Scientist: The target is an archease domain-containing protein from bacteria, and the binder is a minibinder of two main helices.
Target sequence: MKDYDSPHWEHFEHMADIGVRGFGATPEEAFAQAALALSAVICDPASVREMEKVEVECEAADLELALADWLNALIYEMAVRHMVFGRFQVDIAGGRLKGIAWGEPLDPLRHRPAVEIKGATYTELEVEREAGGRWRAQCVVDV
Starting binder sequence: MSEEELEENIAIFKTMMEIRLGLVGALPKAEKSGDDELAEKLQKSIDILDDIKDEFLEKYFWN

This is the structural model for those sequences.
């Protein structure tokens, strides 16, 4: 059973699309878990080997906009490089988000990708500190 | 493809992703205002952009 404060992710339903949601003790952890939720839309993140890393950066003055930009930067990198990612690290400081994603080229036989993600949206876009103190980062992604 | 051509293609695709996010952000605002014609045109623009993005990836990044 997951601890309330432990980093974790989940999906939520939204019509024909899917919501990605990450939780953590900090916004950075919640963003990393949201990215795991994003990868999980495509394939099992545990099947992804950490062979290569990709770095991304975006503005973070507004955390909700930063989440959308973070997820879209990952979608862009997956599409252009034909890769999937399974581990993430996020640092938010000085109005900037710096992220690292580790993964490998997409392997249709081993990863068995479920869908292509078209983009993250502003639908259900929230980055909030919950009453119990943990952070939640979420939005709907189009598939 | 030359290094310069690759960089140009990367920049084009990044621009398309940025435009997409802007369009999906504008769509609910048009819907809330009741401007159905604008909302319909924004949705059509998103759909066309998605088609362009797919064709662009196939042509320049996926062989």
């Amino acid at each position: 059973m997951k601890d309330y404060d432990s980093p974790h992710w989940e999906h939520f339903e939204h019509m024909a699309d899917i919501g990605v949601r990450g939780f953590g003790a900090t916004p950075e952890e919640a963003f990393a878990q949201a990215a795991l939720a994003l990868s999980a839309v495509i394939c099992d993140p545990a099947s992804v080997r950490e062979m290569e890393k990709v770095e991304v950066e975006c503005e973070a003055a507004d955390l909700e906009l930063a989440l959308a930009d973070w997820l879209n930067a990952l979608i862009y990198e997956m599409a252009v490089r034909h890769m999937v990612f399974g581990r993430f690290q996020v640092d938010i400081a000085g109005g900037r988000l710096k992220g690292i994603a580790w993964g490998e080229p997409l392997d249709p036989l081993r990863h068995r990708p479920a869908v292509e993600i078209k983009g993250a949206t502003y639908t259900e876009l929230e980055v909030e500190r919950e009453a119990g103190g943990r952070w939640r980062a979420q939005c709907v992604v189009d598939v | 493809m030359s290094e310069e051509e690759l960089e140009e293609n990367i920049a084009i695709f990044k621009t398309m992703m940025e435009i997409r996010l802007g369009l999906v952000g504008a769509l609910p605002k048009a819907e809330k205002s009741g401007d159905d014609e604008l909302a319909e045109k924004l949705q059509k623009s998103i759909d066309i952009l998605d088609d362009i993005k797919d064709e662009f990836l196939e042509k320049y990044f996926w062989n």
No binding has been measured here: the structures and every effect on binding are a model's predictions. The first design puts tyrosine in place of Met17, methionine in place of Arg20 and glutamate in place of Asp50. How does it compare with the start?

Colleague: It is predicted to bind far worse, so the start remains the running best. There, helix 1's Met17 packs on the target's Asn72 and Ile75, while Arg20 packs on Lys118 and Asp142 and forms a salt bridge with Asp142. Asp50, on helix 2, packs on Lys118. The new design has no reliably predicted placement. Losing Arg20's positive charge opposite Asp142 may contribute, but the three mutations can't be separated.

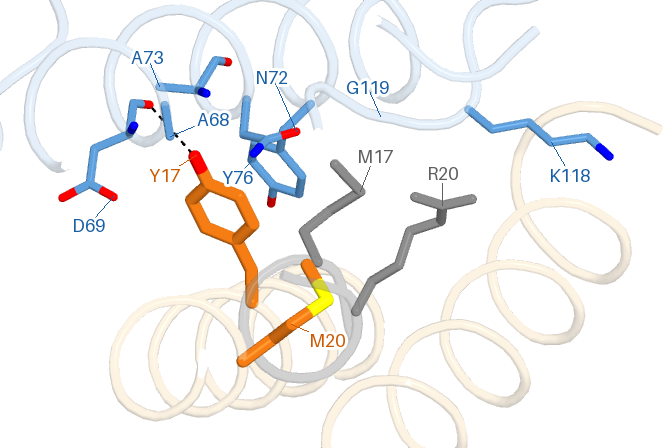
Tyrosine in place of Met17 and methionine in place of Arg20, near the target's Asn72, Tyr76 and Lys118; old side chains are gray, new ones orange and target residues blue. Here and below, any dashes link polar atoms that lie close in one sampled model; the text counts only contacts that most of the models share.

Scientist: Next, aspartate in place of Met17, threonine in place of Val24 and serine in place of Asp50, again on the start.

Colleague: This is a much poorer predicted binder, and the start stands. Met17 and Asp50 have the contacts just described, and Val24, further along helix 1, packs on the target's Thr121. None of these can be traced in the new design, because the model doesn't settle on a position for it. A charged aspartate is probably a poor substitute for greasy Met17 beside Ile75.

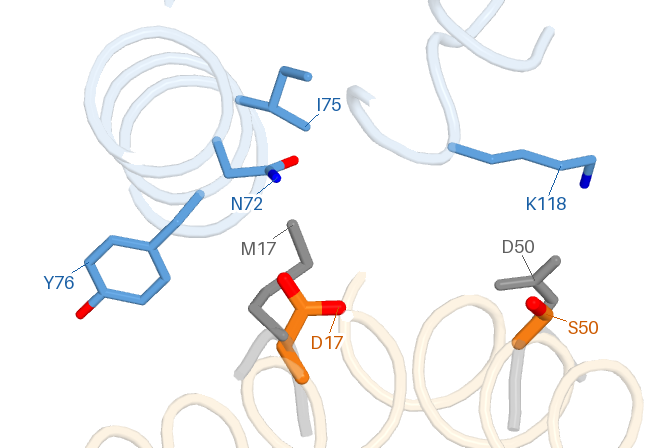
Aspartate in place of Met17 and serine in place of Asp50, laid onto the earlier design's pose, with the target's Asn72, Ile75, Tyr76 and Lys118.

Scientist: What about glutamate in place of Ile10, proline in place of Arg20 and phenylalanine in place of Val24?

Colleague: Predicted affinity falls sharply, and the start is kept. Ile10, early in helix 1, packs on the target's Tyr76; Arg20 and Val24 hold the Asp142 and Thr121 contacts. The model gives no dependable pose for the trio. Proline is a likely culprit, since it fits badly inside a helix and also removes the charge facing Asp142.

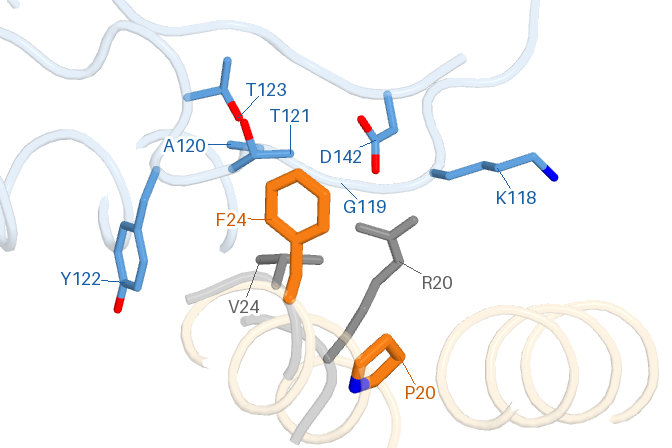
Proline in place of Arg20 and phenylalanine in place of Val24, laid onto the earlier design's pose, near the target's Lys118, Thr121 and Asp142.

Scientist: And proline in place of Phe13, with phenylalanine in place of both Leu21 and Leu57?

Colleague: Harmful, by a wide margin; the start survives. Phe13 on helix 1 packs on the target's Tyr76, Ala79 and Val80. Leu21 packs on Tyr122, and Leu57 on helix 2 packs on Ala79 and Val80. The predicted complex loses its definition. Proline in mid-helix, in place of a large aromatic contact, is a plausible cause, though the two bulkier side chains may matter too.

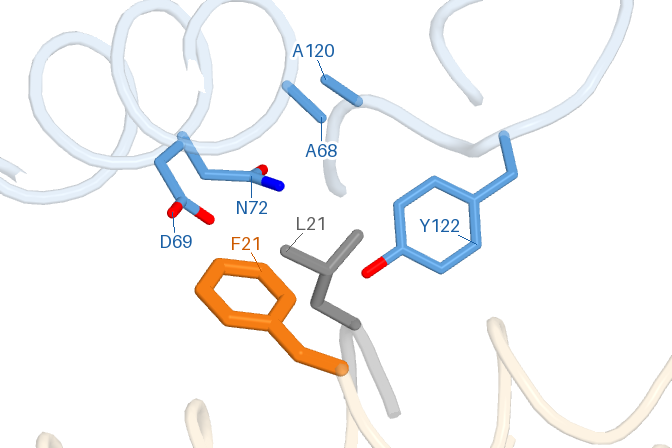
Phenylalanine in place of Leu21, laid onto the earlier design's pose, near the target's Asn72, Ala120 and Tyr122.

Scientist: Now isoleucine in place of Leu21, tyrosine in place of Val24 and arginine in place of Asp54.

Colleague: It ranks far lower, so nothing is carried forward. Asp54, on helix 2, sits near the target's Glu116, a like charge. Arginine ought to ease that repulsion, yet the binder's placement becomes uncertain. With no contacts to compare, the cause stays open.

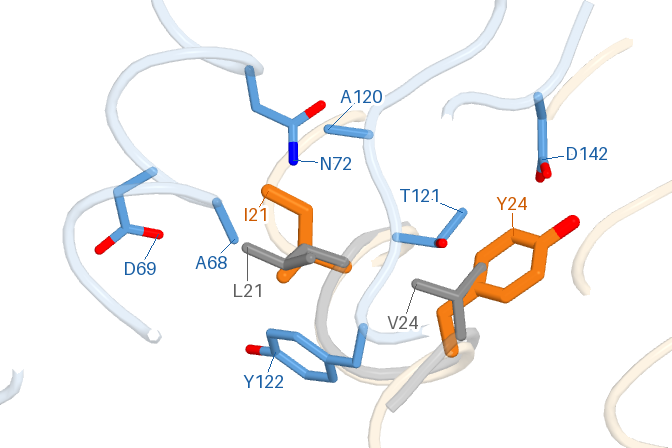
Isoleucine in place of Leu21 and tyrosine in place of Val24, laid onto the earlier design's pose, near the target's Thr121, Tyr122 and Asp142.

Scientist: Isoleucine in place of Leu21 again, this time with leucine in place of Phe13 and histidine in place of Phe61?

Colleague: Also predicted to bind far worse, leaving the start in front. Phe61, near the end of helix 2, packs on the target's Val80, and Phe13 covers Tyr76, Ala79 and Val80. The model can't place this design with confidence either. Two aromatic, greasy contacts are swapped for a smaller and a more polar side chain, which may weaken the packing.

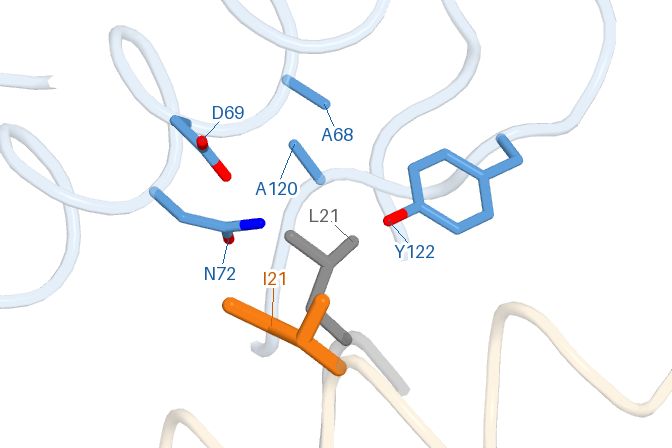
Isoleucine in place of Leu21, laid onto the earlier design's pose, near the target's Asn72, Ala120 and Tyr122.

Scientist: Then arginine in place of Ile10, valine in place of Pro28 and arginine in place of Glu31.

Colleague: This one ranks far higher and becomes the running best. Oddly, the contacts don't explain it. Ile10 packs on the target's Tyr76, whereas Arg10 only grazes Tyr76 and Val80. Pro28 has no steady contact, and Val28 adds just a light touch on Thr123. Position 31 faces no target residue before or after. The gain belongs to the three together.

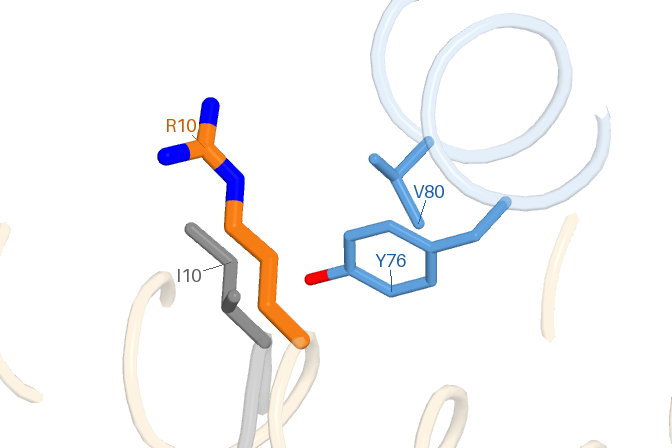
Arginine in place of Ile10, near the target's Tyr76 and Val80.

Scientist: On that new running best, tyrosine in place of Phe13, glutamate in place of Asp50 and glutamine in place of Leu57?

Colleague: Predicted affinity drops a long way, and the running best is unchanged. Yet many contacts persist: Tyr13 still packs on the target's Tyr76, Ala79 and Val80, and Glu50 gains a salt bridge with Lys118. Gln57 still packs on Ala79, and its side chain hydrogen-bonds to that residue's backbone. Asp54 loses a salt bridge with Lys118. Putting polar groups into a greasy patch may be the cost.

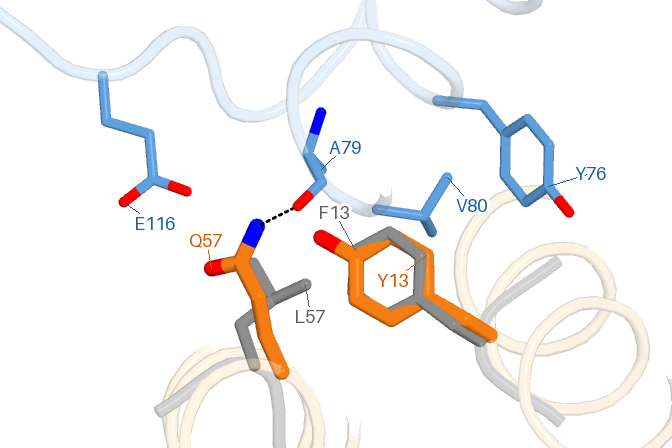
Tyrosine in place of Phe13 and glutamine in place of Leu57, near the target's Tyr76, Ala79, Val80 and Glu116.

Scientist: How about glutamate in place of Arg10, glutamate in place of Asp51 and leucine in place of Phe61?

Colleague: A far poorer predicted binder, so it is dropped. Glu10 makes a backbone hydrogen bond to the target's Tyr76 but loses Arg10's light touch on Val80. Leu61 only brushes Val80, where Phe61 packs firmly. Position 51 touches nothing in either design, and unchanged Asp50 loses its packing on Lys118. Weaker cover over Val80 may contribute, but no single mutation can be blamed.

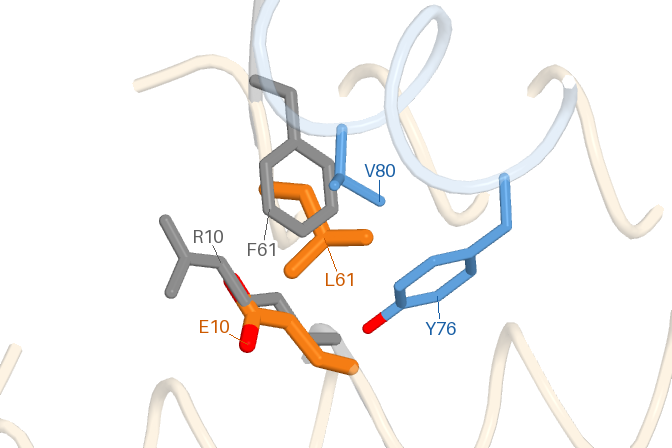
Glutamate in place of Arg10 and leucine in place of Phe61, near the target's Tyr76 and Val80.

Scientist: And tryptophan in place of Arg20, tyrosine in place of Val24 and glutamate in place of Asp50?

Colleague: Close to harmless: it ranks about level with the running best, which is kept. Arg20's salt bridge with the target's Asp142 goes, but Trp20 packs on Lys118, Gly119, Thr121 and Asp142. Tyr24 keeps Thr121 and adds Asp142. Glu50 still packs on Lys118, though near the like-charged Asp142. Broad aromatic packing perhaps offsets the lost charge pair.

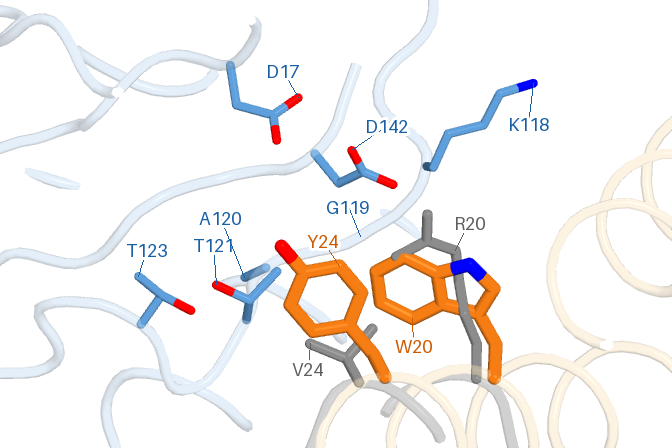
Tryptophan in place of Arg20 and tyrosine in place of Val24, near the target's Lys118, Thr121 and Asp142.

Scientist: Methionine in place of Asp50, tryptophan in place of Phe61 and valine in place of Trp62?

Colleague: Strongly harmful in the predictions; the running best holds. Trp62, in the loop after helix 2, packs on the target's His82, and its side chain hydrogen-bonds to the backbone of Ala79. Valine can't make that side-chain bond, which may hurt. The new design has no trustworthy pose, so the other two mutations can't be cleared.

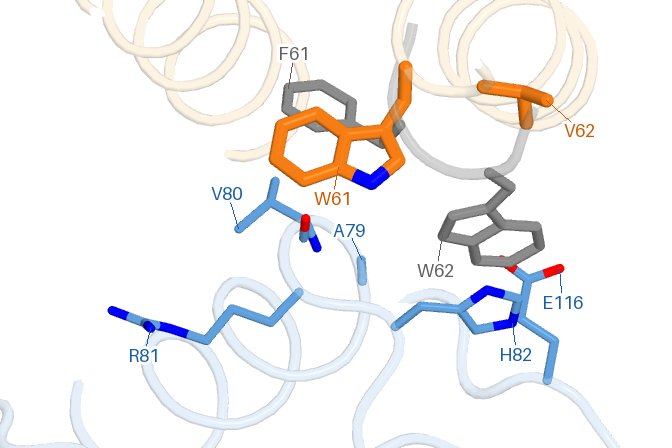
Tryptophan in place of Phe61 and valine in place of Trp62, laid onto the earlier design's pose, near the target's Ala79, Val80 and His82.

Scientist: Position 62 again, with serine in place of Trp62, plus tyrosine in place of Met17 and methionine in place of Gly25.

Colleague: Again it is predicted to bind much worse, and it goes no further. In the running best, Met17 packs on the target's Asn72, Ile75 and Tyr76, and Gly25 lightly touches Tyr122. The modelled interface falls apart as a reliable prediction. Serine is far smaller than tryptophan, so lost packing on His82 is one possible reason.

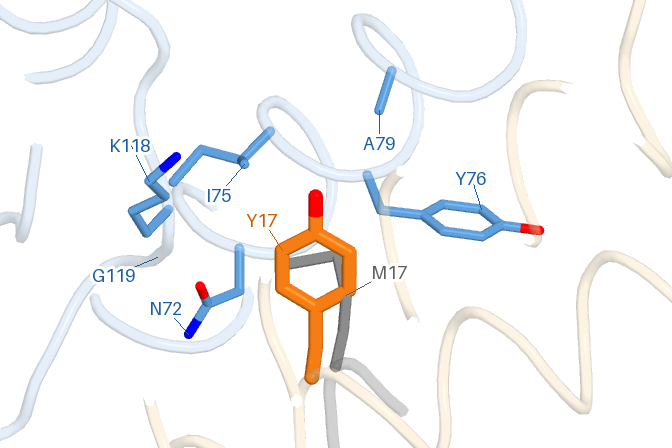
Tyrosine in place of Met17, near the target's Asn72, Ile75, Tyr76 and Lys118.

Scientist: What of glutamine in place of Arg10, alanine in place of Met17 and leucine in place of Phe61?

Colleague: It ranks far below the running best, which stays. Ala17 loses all steady contact with the target's Asn72, Ile75 and Tyr76, probably because it is too short. Gln10 gains a backbone hydrogen bond to Tyr76, and Leu61 keeps its packing on Val80. Lys53, unchanged, loses its side-chain hydrogen bond to the backbone of Lys118.

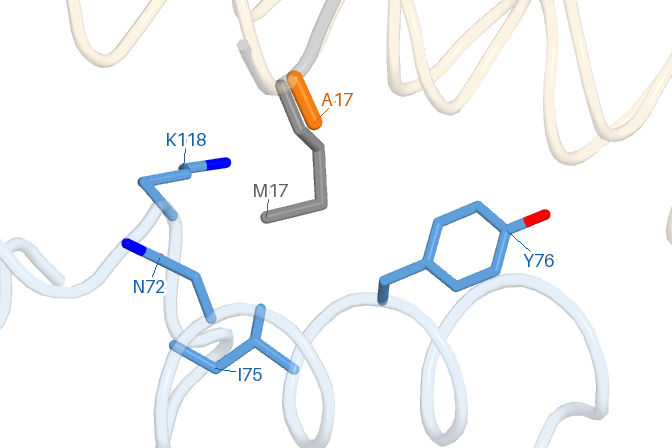
Alanine in place of Met17, near the target's Asn72, Ile75, Tyr76 and Lys118.

Scientist: Leucine in place of Phe61 once more, now with lysine in place of Asp36 and glutamine in place of Lys53?

Colleague: Here the combination is predicted to be helpful, a plain gain, and it becomes the running best. Leu61 still packs on the target's Val80, and Arg10 now packs there too. Gln53 gives up Lys53's hydrogen bond to the backbone of Lys118, so that bond looks dispensable. Position 36 has no steady contact in either design. The extra packing on Val80 may help, but credit can't be divided.

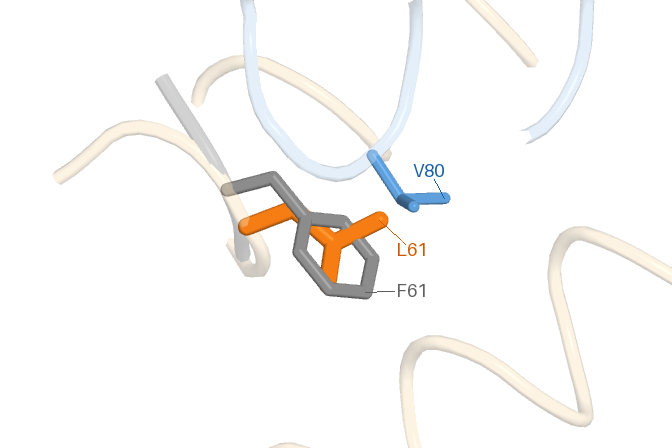
Leucine in place of Phe61, near the target's Val80.

Scientist: On this updated design, leucine in place of both Phe13 and Lys14, and asparagine in place of Leu21?

Colleague: Predicted affinity falls steeply, and the running best remains. The binder takes a different pose. Leu13 has no steady contact, Leu14 packs on the target's Tyr76 and Val80, and Asn21 moves from Tyr122 to Asn72. Losing Phe13's aromatic bulk and Leu21's greasy contact may be what shifts it.

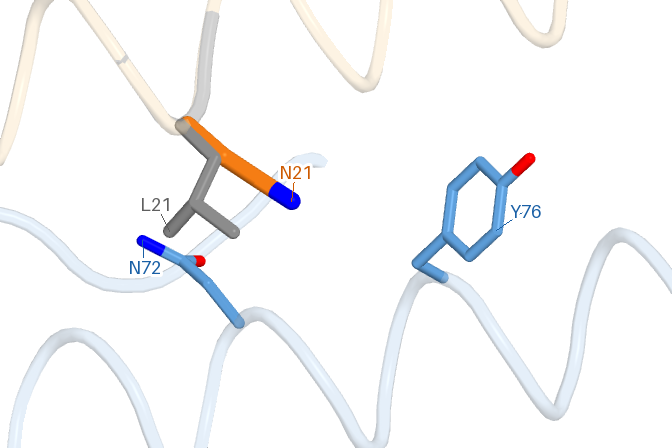
Asparagine in place of Leu21, with the old binder laid onto the new pose, near the target's Asn72 and Tyr76.

Scientist: Would methionine in place of Phe13, phenylalanine in place of Met17 and isoleucine in place of Leu61 fare differently?

Colleague: It is a poorer predicted binder, though the drop is not among the largest. The running best is kept. Met13 holds the target's Tyr76 and Val80 but loses Ala79. Phe17 still packs on Ile75 and Tyr76, Ile61 still packs on Val80, and Leu57 picks up Val80. Greasy replacements preserve most of the packing; the lost Ala79 contact may account for some of the decline.

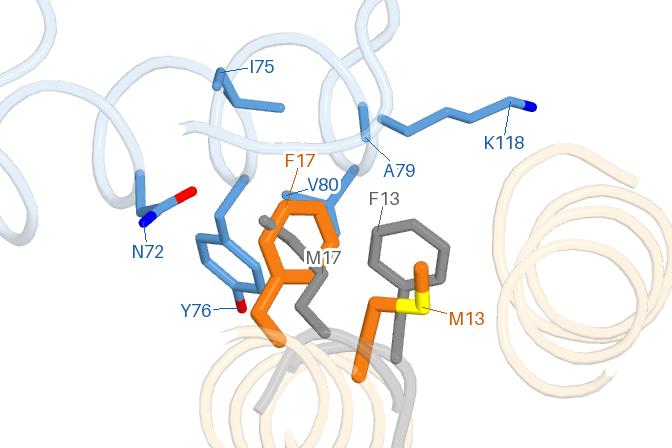
Phenylalanine in place of Met17 and methionine in place of Phe13, near the target's Ile75, Tyr76, Ala79 and Val80.

Scientist: Then lysine in place of Arg10, isoleucine in place of Val28 and arginine in place of Trp62.

Colleague: Far worse in the predictions, so it is set aside. That is surprising at position 62: Arg62 keeps the hydrogen bond to the backbone of the target's Ala79 and the packing on His82, and adds a salt bridge with Glu116. Ile28 touches Thr123 as lightly as Val28. Lys10 keeps its backbone hydrogen bond to Tyr76 but loses the packing on Val80. That loss seems small for so large a fall.

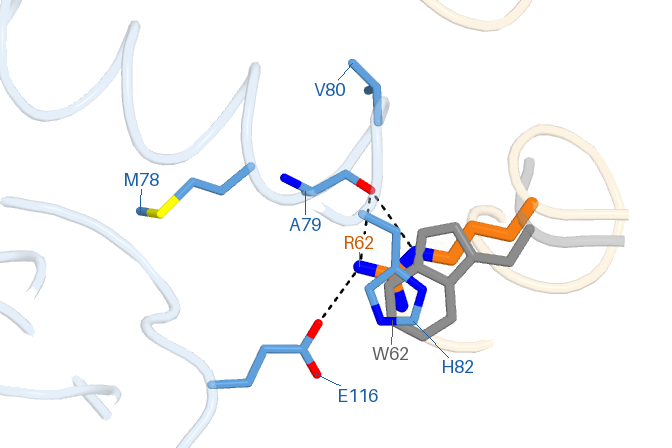
Arginine in place of Trp62, near the target's Ala79, His82 and Glu116.

Scientist: Phenylalanine in place of Asp50, glycine in place of Asp54 and phenylalanine in place of Leu57?

Colleague: Much worse again, with no change to the running best. Asp50 packs on the target's Lys118, Asp54 forms a salt bridge with it, and Leu57 packs on Ala79. The model finds no convincing placement for the new design. Removing both negative charges beside Lys118 is a reasonable suspect.

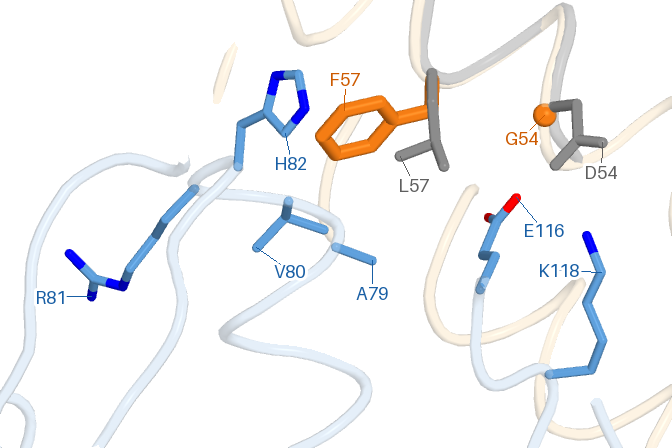
Phenylalanine in place of Leu57 and glycine in place of Asp54, laid onto the earlier design's pose, near the target's Ala79, Glu116 and Lys118.

Scientist: And arginine in place of Lys14, proline in place of Leu57 and alanine in place of Leu61?

Colleague: This too ranks far lower and is not carried forward. Lys14 packs on the target's Tyr76, Leu57 on Ala79 and Leu61 on Val80. The predicted pose is lost. Proline within helix 2 probably disrupts it, and alanine offers Val80 much less to pack against.

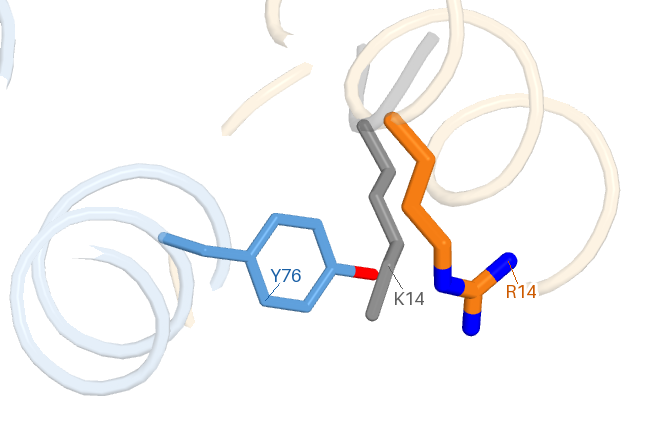
Arginine in place of Lys14, laid onto the earlier design's pose, near the target's Tyr76.

Scientist: That is the last design. Which one finishes on top?

Colleague: The one with lysine in place of Asp36, glutamine in place of Lys53 and leucine in place of Phe61, built on the earlier arginine 10, valine 28 and arginine 31. It ranks far above the start, and its predicted interface is confident.
Final binder sequence: MSEEELEENRAIFKTMMEIRLGLVGALVKARKSGDKELAEKLQKSIDILDDIQDEFLEKYLWN

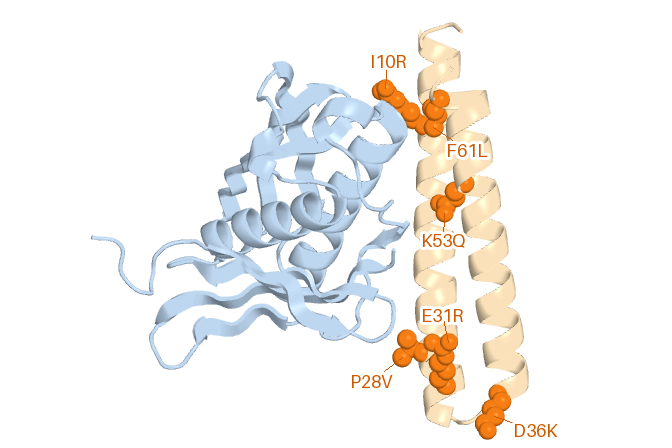
The whole final complex, with the target in pale blue, the binder in pale orange and the side chains that differ from the start as orange spheres.

Scientist: So what does this target want from a binder?

Colleague: The predictions favor a greasy strip on helix 1 and the end of helix 2, flanked by charges. Phe13 sits over the target's Tyr76, Ala79 and Val80, and every design replacing it ranks lower. The same holds for Met17 by Ile75 and Tyr76, Leu21 by Tyr122, and Leu57 by Ala79. Keep those four, with the caveat that each was always changed alongside other residues.

Position 61 needs a greasy side chain against Val80. Leucine appears in both losing and winning designs, so its partners matter. Trp62 is best left alone: valine, serine and even a well-connected arginine all come in losing sets.

Around the target's Lys118 and Asp142, matching charge is the safe choice: Asp50 and Asp54 near the lysine, Arg20 near the aspartate. Arg20 is not indispensable, since tryptophan there, with tyrosine 24 and glutamate 50, ranks about level. Arginine at position 10 belongs to the best design, and glutamate, glutamine and lysine there all appear in poorer ones.

Avoid proline inside either helix, and avoid polar or very small side chains in the greasy strip. Finally, don't judge by contacts alone: some designs keep most of theirs and still fall far, and the largest gain comes with hardly any new ones.